The target is thiol peroxidase from Leptospira interrogans serogroup Icterohaemorrhagiae serovar Lai: MTKVTLKGNPVQLEGKIPSPGDKAPDFKAIKQDLSEFSLKDYAGKVKILVAVPSLDTSVCALETKAFNEKAAGISGVTTLVISGDLPFAMGRFCSTEGINSPNLVTGSQYRDFSFSKAYGTHIADGPLKGLSARAVFVLDKSDTVRYVEIVPEITTEPNYTAAIAAANAAL

The starting design is a 78-residue minibinder: GRRQRLTVTARSEDRLFDAADRVHEIYHRAGGIDLLVPGSFEERPGRYRLVLEVELPPEAEAAALARIRRIAEVERIS

Predicted structure:
């Protein structure tokens, strides 16, 4: 079982984290308009999967805005921000923060845990049990994993430069 | 502030989400937080339910709870 920290306190993760070179596990998530998507809907695109516990935190807001700024203009790259928030909450967040790029899509896990369990980011204990840890995955056009970051302290930002470099390299 | 759990129940998914969004708006504007309790979403014909875990700054609590009590779909305020 993988461990991360929440403000320095150990947190256990459930599931298997894919490695670079693996075929990415599939998952389903719900868009703001309540329609469902899976990886096949983004076939042929490089995908940056941004896993966050909840968008209603300052670090998640900074992270989502940073990926919107750095990735949304890259042709052939789609950013998928996945959290346990309700679709309407994710929509309000994006509207309030001015996030409206067609290349950034929010995915809610309110119905099930298919993403977090398949990607090994599912928090198994503590106050955030059932949410996703902070992580970034980059998938190439054929859904092969090219970059994995499990952020060791949930309250800190990921490595944006490394994630973006991996996305560009996978184009 | 004090953590509380709000149960939201409605006859349709749209009404459920509208009620949950109104709770979110009240808590967010008041400087609080609200989180969907993971795994709490339930769907049956004519009955949709979820649980929100919420927390407010003490000075905002009374006014926000008064507004929350006016939302018909919200049942339990602990």
């Amino acid at each position: 079982m993988t461990k991360v920290t929440l403000k320095g306190n150990p947190v256990q993760l459930e599931g298997k984290i894919p490695s670079p070179g693996d075929k990415a596990p599939d998952f389903k998530a719900i868009k703001q308009d309540l329609s469902e998507f899976s990886l096949k809907d983004y076939a042929g695109k490089v995908k940056i999967l941004v896993a966050v516990p909840s968008l209603d935190t300052s670090v998640c807001a900074l992270e989502t805005k940073a990926f919107n700024e750095k990735a949304a203009g890259i042709s052939g790259v789609t950013t998928l921000v996945i959290s346990g928030d309700l679709p309407f909450a994710m929509g309000r967040f994006c509207s309030t923060e001015g996030i409206n790029s067609p290349n950034l899509v929010t995915g809610s896990q309110y119905r099930d845990f298919s993403f977090s369990k398949a990607y090994g980011t599912h928090i198994a204990d503590g106050p955030l049990k059932g949410l996703s840890a902070r992580a970034v995955f980059v998938l190439d056009k054929s859904d092969t994993v090219r970059y994995v970051e499990i952020v060791p302290e949930i309250t800190t930002e990921p490595n944006y430069t490394a994630a973006i470099a991996a996305a560009n390299a996978a184009l | 502030g004090r953590r509380q759990r709000l149960t939201v129940t409605a006859r349709s998914e749209d009404r459920l989400f509208d009620a949950a969004d109104r709770v979110h708006e009240i808590y967010h504007r008041a400087g609080g937080i609200d989180l969907l309790v993971p795994g709490s979403f339930e769907e049956r014909p004519g009955r949709y339910r979820l649980v929100l875990e919420v927390e407010l700054p003490p000075e905002a609590e009374a006014a926000a709870l008064a507004r929350i009590r006016r939302i018909a779909e919200v049942e339990r305020i602990s």

The site on the target combines a hydrophobic patch (Leu34, Leu86, Phe88 and Tyr110) with a second surface formed by Phe113, Gly130 and Leu131. Arg92 and Arg111 bring positive charge, and Asp56 brings negative charge. The binder meets them with its first helix, several strands and a loop.

All structures here are predicted, and each verdict on binding is computed from them rather than measured. Every mutant is built on and compared with the reference, the best design so far.

Q: What happens with H24K in the binder's first helix and G39Y in its loop?

A: The pair is predicted to impair binding severely. In the reference, His24 rests against target Arg92 and Gly39 grazes target Phe113, but the mutant cannot be placed reliably. Lysine may repel the arginine, or tyrosine may crowd the loop. The two effects cannot be separated.

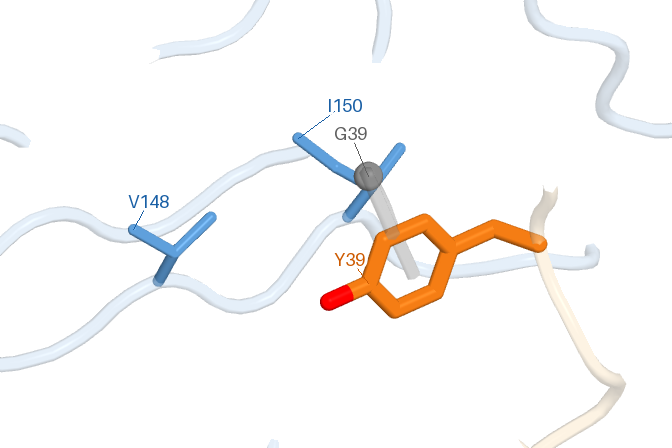
G39Y near target Val148 and Ile150, with the old binder laid onto the new pose, the old residue gray, the new one orange and target residues blue. Throughout, dashed lines are the polar contacts of just the one model drawn; the text goes by what most predictions agree on, which may be fewer bonds.

Q: How does D21E in the helix fare alongside P38V in the loop?

A: The predicted effect is strongly negative. Asp21 forms a salt bridge with target Arg92, and Pro38 nestles against target Phe113, Gly130 and Leu131. With both replaced, no convincing complex emerges. Glutamate keeps the charge but adds length, while valine lacks proline's backbone-stiffening ring, so either could spoil the fit.

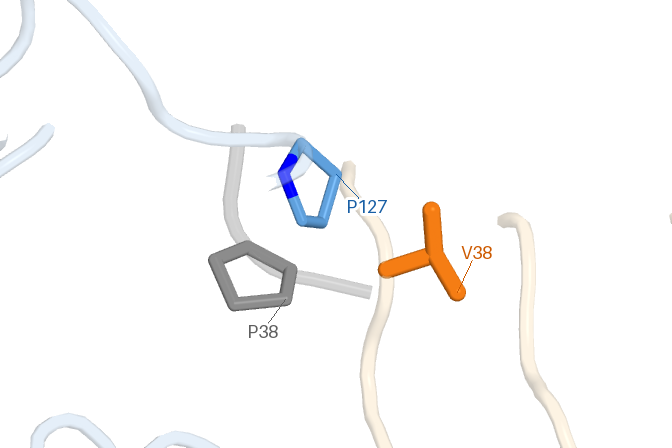
P38V and target Pro127, with the old binder superimposed on the new pose.

Q: What about D21W alone?

A: This mutant is less likely to bind, by the model, and its position on the target is uncertain. Tryptophan is bulky and cannot reproduce the aspartate's salt bridge to target Arg92, which suggests that a compact acid suits this spot.

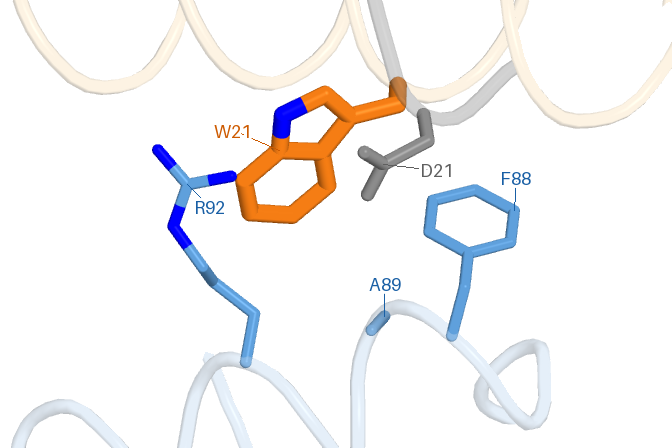
D21W with target Phe88, Ala89 and Arg92.

Q: And P38V combined with L50M in the fourth strand?

A: Predicted binding falls sharply. Leu50 touches target Leu86 in the reference, but the mutant has no dependable arrangement to compare. Pro38 is a plausible suspect, having been replaced in two poor mutants, although methionine could contribute.

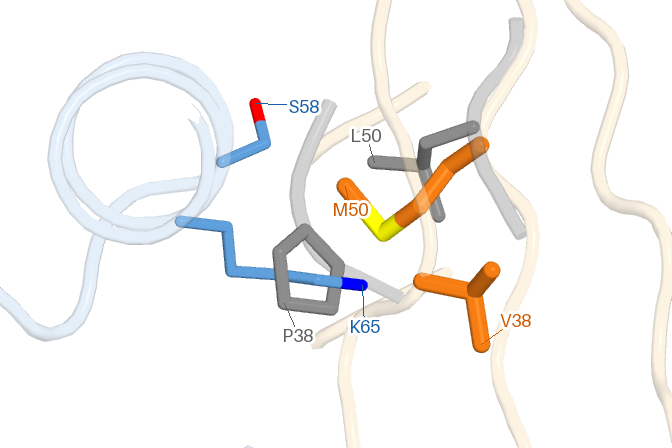
P38V and L50M with target Ser58 and Lys65, the old binder overlaid on the new pose.

Q: What do H28F in the helix and F41Y in the loop do?

A: They are predicted to impair binding, so the starting design remains the reference. Tyr41 lies against target Tyr110 and Arg111 just as phenylalanine does. Phe28 gains contact with target Arg92, and binder Leu35 with target Leu131, while binder Glu43 loses its salt bridge to Arg111. Extra packing does not guarantee a better design.

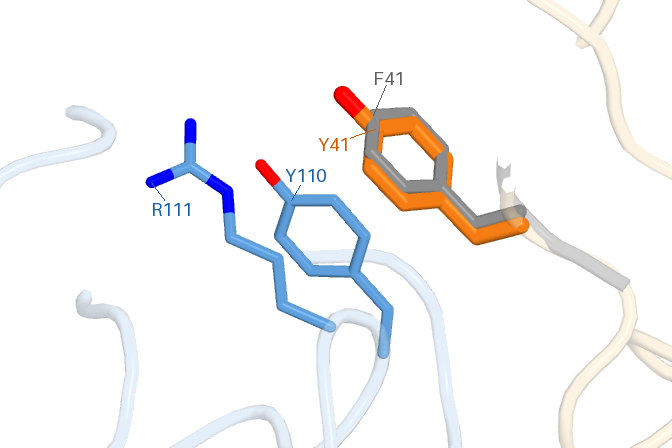
F41Y beside target Tyr110 and Arg111.

Q: How does F17L, in the first helix, compare?

A: The predicted effect is slightly positive, and this mutant becomes the reference. Leu17 keeps the phenylalanine's contacts with target Leu34 and Tyr110 but trades Leu86 for Phe88. A smaller, branched side chain may settle a little more easily into this hydrophobic patch.

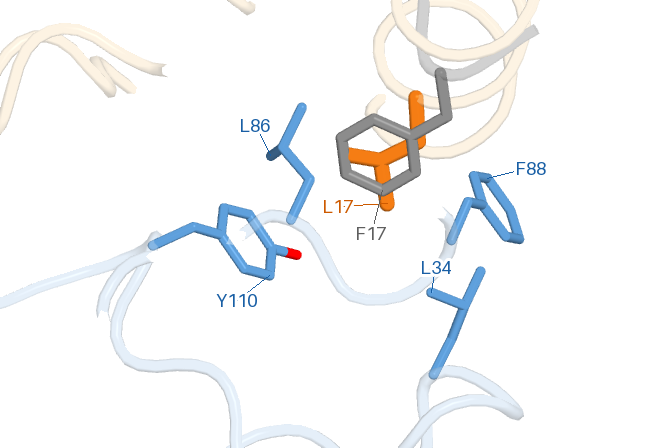
F17L among target Leu34, Leu86, Phe88 and Tyr110.

Q: What if the loop takes both P38V and G39D?

A: Binding becomes far less likely, by the model. The mutant has no trustworthy placement, whereas the reference sets Pro38 against target Phe113, Gly130 and Leu131. A rigid proline followed by a flexible glycine may shape the loop for this surface, though neither replacement is tested alone.

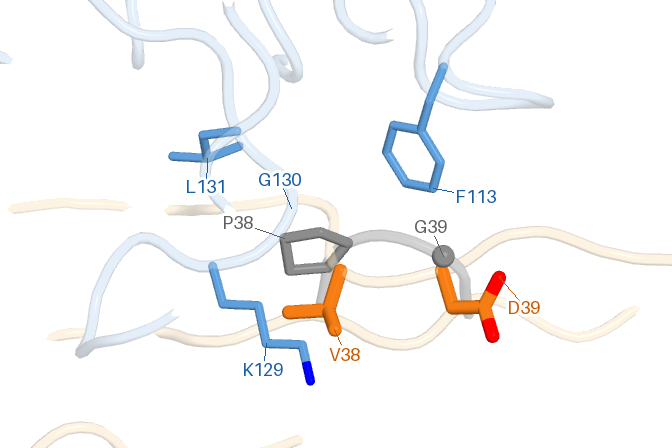
P38V and G39D with target Phe113, Lys129, Gly130 and Leu131.

Q: What comes of D18L in the helix and D34V in the second strand?

A: Together they are predicted to improve binding, and both carry forward. Asp18 only brushes target Phe88, whereas Leu18 packs against its ring. Binder position 34 stays in marginal contact with target Asp56 but no longer shares its negative charge. Added hydrophobic contact, reduced repulsion or both could explain the gain.

Elsewhere, binder His24 gains a hydrogen bond to target Arg92, binder Glu25 loses its salt bridge to that arginine, and binder Leu36 loses touch with target Leu86.

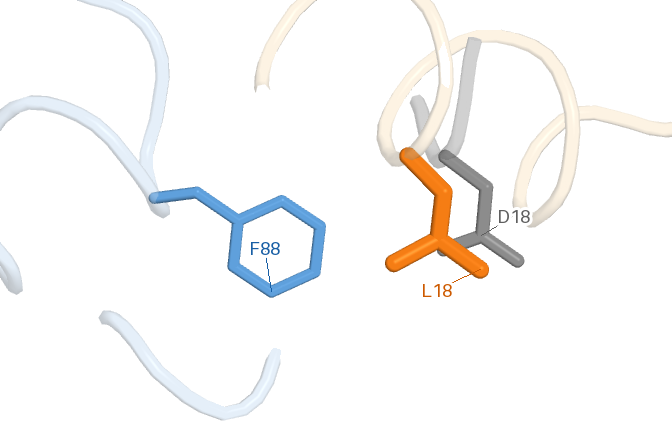
D18L next to target Phe88.

Q: Where does the helix replacement E25M lead?

A: Predicted binding is essentially unchanged, and the reference stays. Methionine leans on target Arg92 much as glutamate does. With the salt bridge already gone, the charge at position 25 seems to matter little.

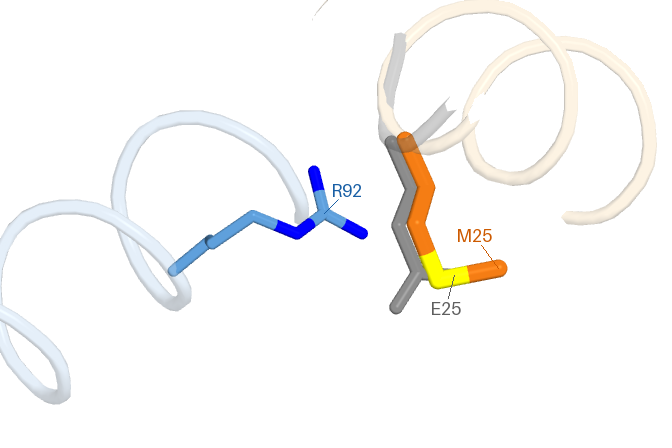
E25M beside target Arg92.

Q: How does the second strand take L36Q?

A: The predicted effect is negative, so leucine stays. Gln36 still packs against target Tyr110 and adds a hydrogen bond to its backbone, while binder Leu35 picks up target Leu131. The contacts alone do not explain the decline. Perhaps taking a polar amide out of water costs more than the new bond repays.

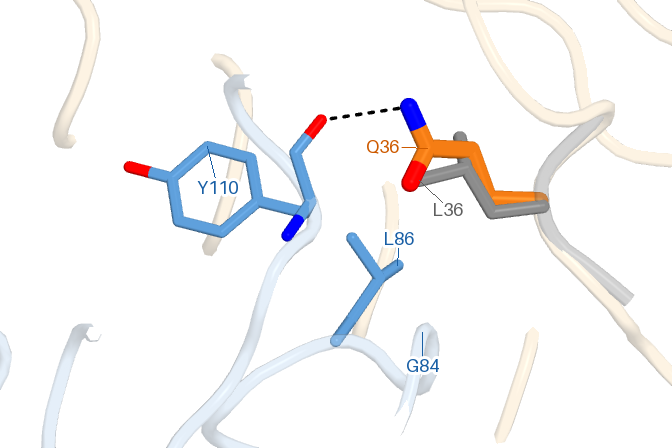
L36Q with target Gly84, Leu86 and Tyr110.

Q: What follows from E43Q in the third strand?

A: The mutant is about as likely to bind, by the model, and is not kept. Glu43's salt bridge to target Arg111 disappears, and glutamine finds no lasting contact. That bridge appears dispensable, possibly because binder Glu13 also pairs with Arg111.

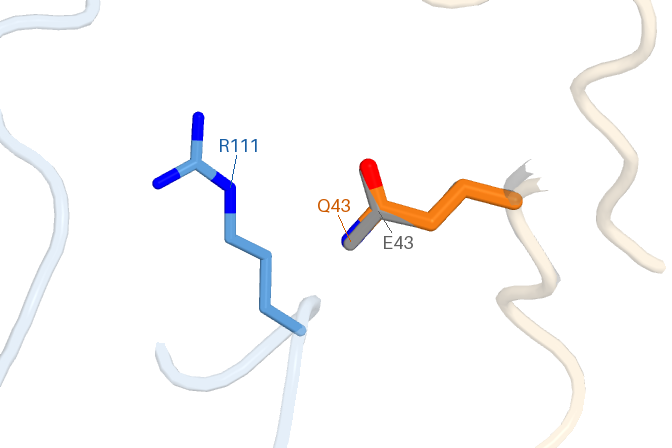
E43Q and target Arg111.

Q: What about E13Y in the helix with L35S in the second strand?

A: This pair is predicted to impair binding greatly and is set aside. In the reference, Glu13 hydrogen-bonds to target Tyr110 and pairs with Arg111, while Leu35 merely skims target Ser54. The mutant's bound position is unresolved. Losing the glutamate's interactions is a likely cause, but serine might also unsettle the strand.

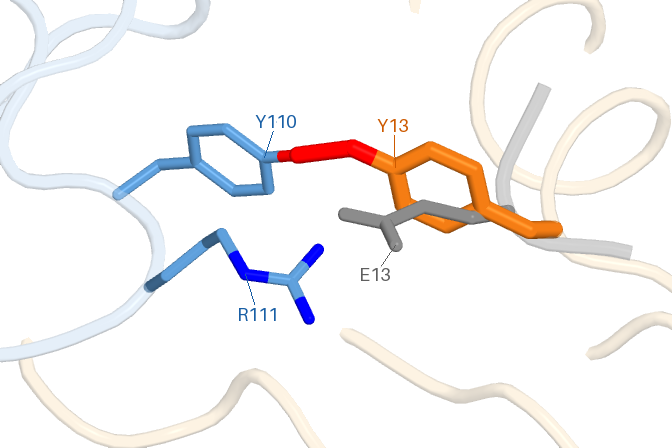
E13Y with target Tyr110 and Arg111.

Q: How do two helix replacements, L17M and E25Q, fare?

A: The predicted effect is roughly neutral, leaving the reference in place. Met17 adds target Leu86 to leucine's contacts, and Gln25 still rests on target Arg92. Binder His28 gains a hydrogen bond to target Asp56, but binder Leu18 loses its packing against target Phe88. The gains and the loss may cancel.

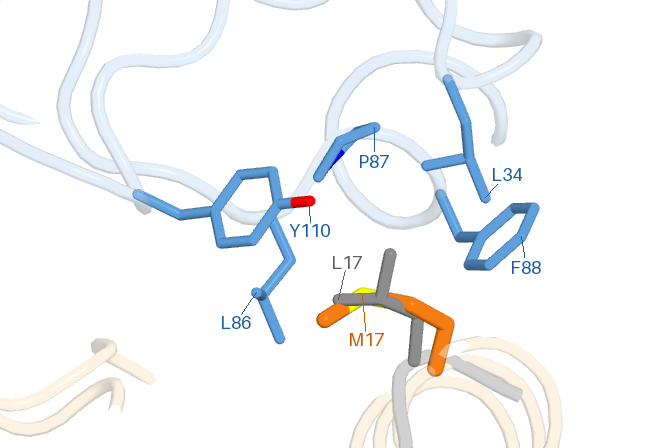
L17M amid target Leu34, Leu86, Pro87, Phe88 and Tyr110.

Q: What happens with D14E in the helix and V34A in the second strand?

A: This mutant is more likely to bind, by the model, and becomes the reference. The longer Glu14 packs against target Leu34, which aspartate hardly reaches. Binder Ala34 gives up valine's faint contact with target Asp56, and binder Asp21 gains a hydrogen bond to the backbone of target Ala89. Extra reach at 14 or less bulk at 34 may help the helix settle, but neither can take sole credit.

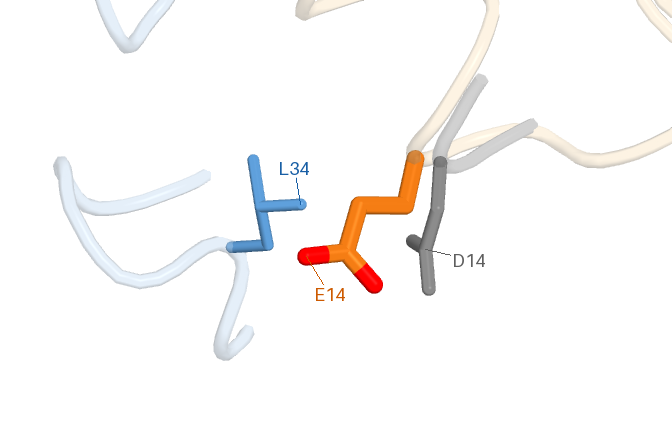
D14E beside target Leu34.

The best design overall carries D14E, F17L, D18L and D34A. It is predicted to bind far better than the start, with moderate confidence in the modelled interface.

Its sequence is: GRRQRLTVTARSEERLLLAADRVHEIYHRAGGIALLVPGSFEERPGRYRLVLEVELPPEAEAAALARIRRIAEVERIS

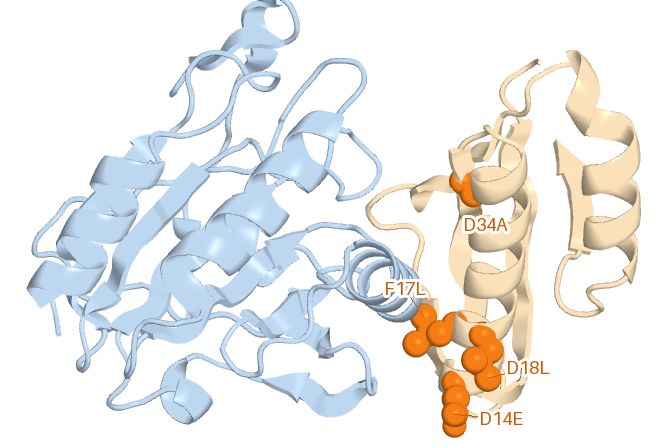
The final complex, with the target pale blue, the binder pale orange and side chains that differ from the start as orange spheres.

For this target, the predictions favor a helix that joins hydrophobic packing to well-placed acids. Binder Leu17 and Leu18 cover target Phe88, with Leu17 also reaching Leu34 and Tyr110, and binder Glu14 has the length to touch target Leu34. On either side, binder Glu13 engages target Tyr110 and Arg111, while the binder's short Asp21 and hydrogen-bonding His24 hold target Arg92.

Beyond the helix, the favored designs keep nonpolar Leu36 and aromatic Phe41 against target Tyr110, and Pro38, followed by Gly39, against the surface around target Phe113. A small, uncharged residue appears to suit binder position 34, while the charges at 25 and 43 look optional.

The predictions argue against tryptophan at binder position 21 and glutamine at 36. With less certainty, because those replacements come in pairs, they also discourage removing Glu13, putting lysine at 24, combining H28F with F41Y, or disturbing the proline and glycine of the loop.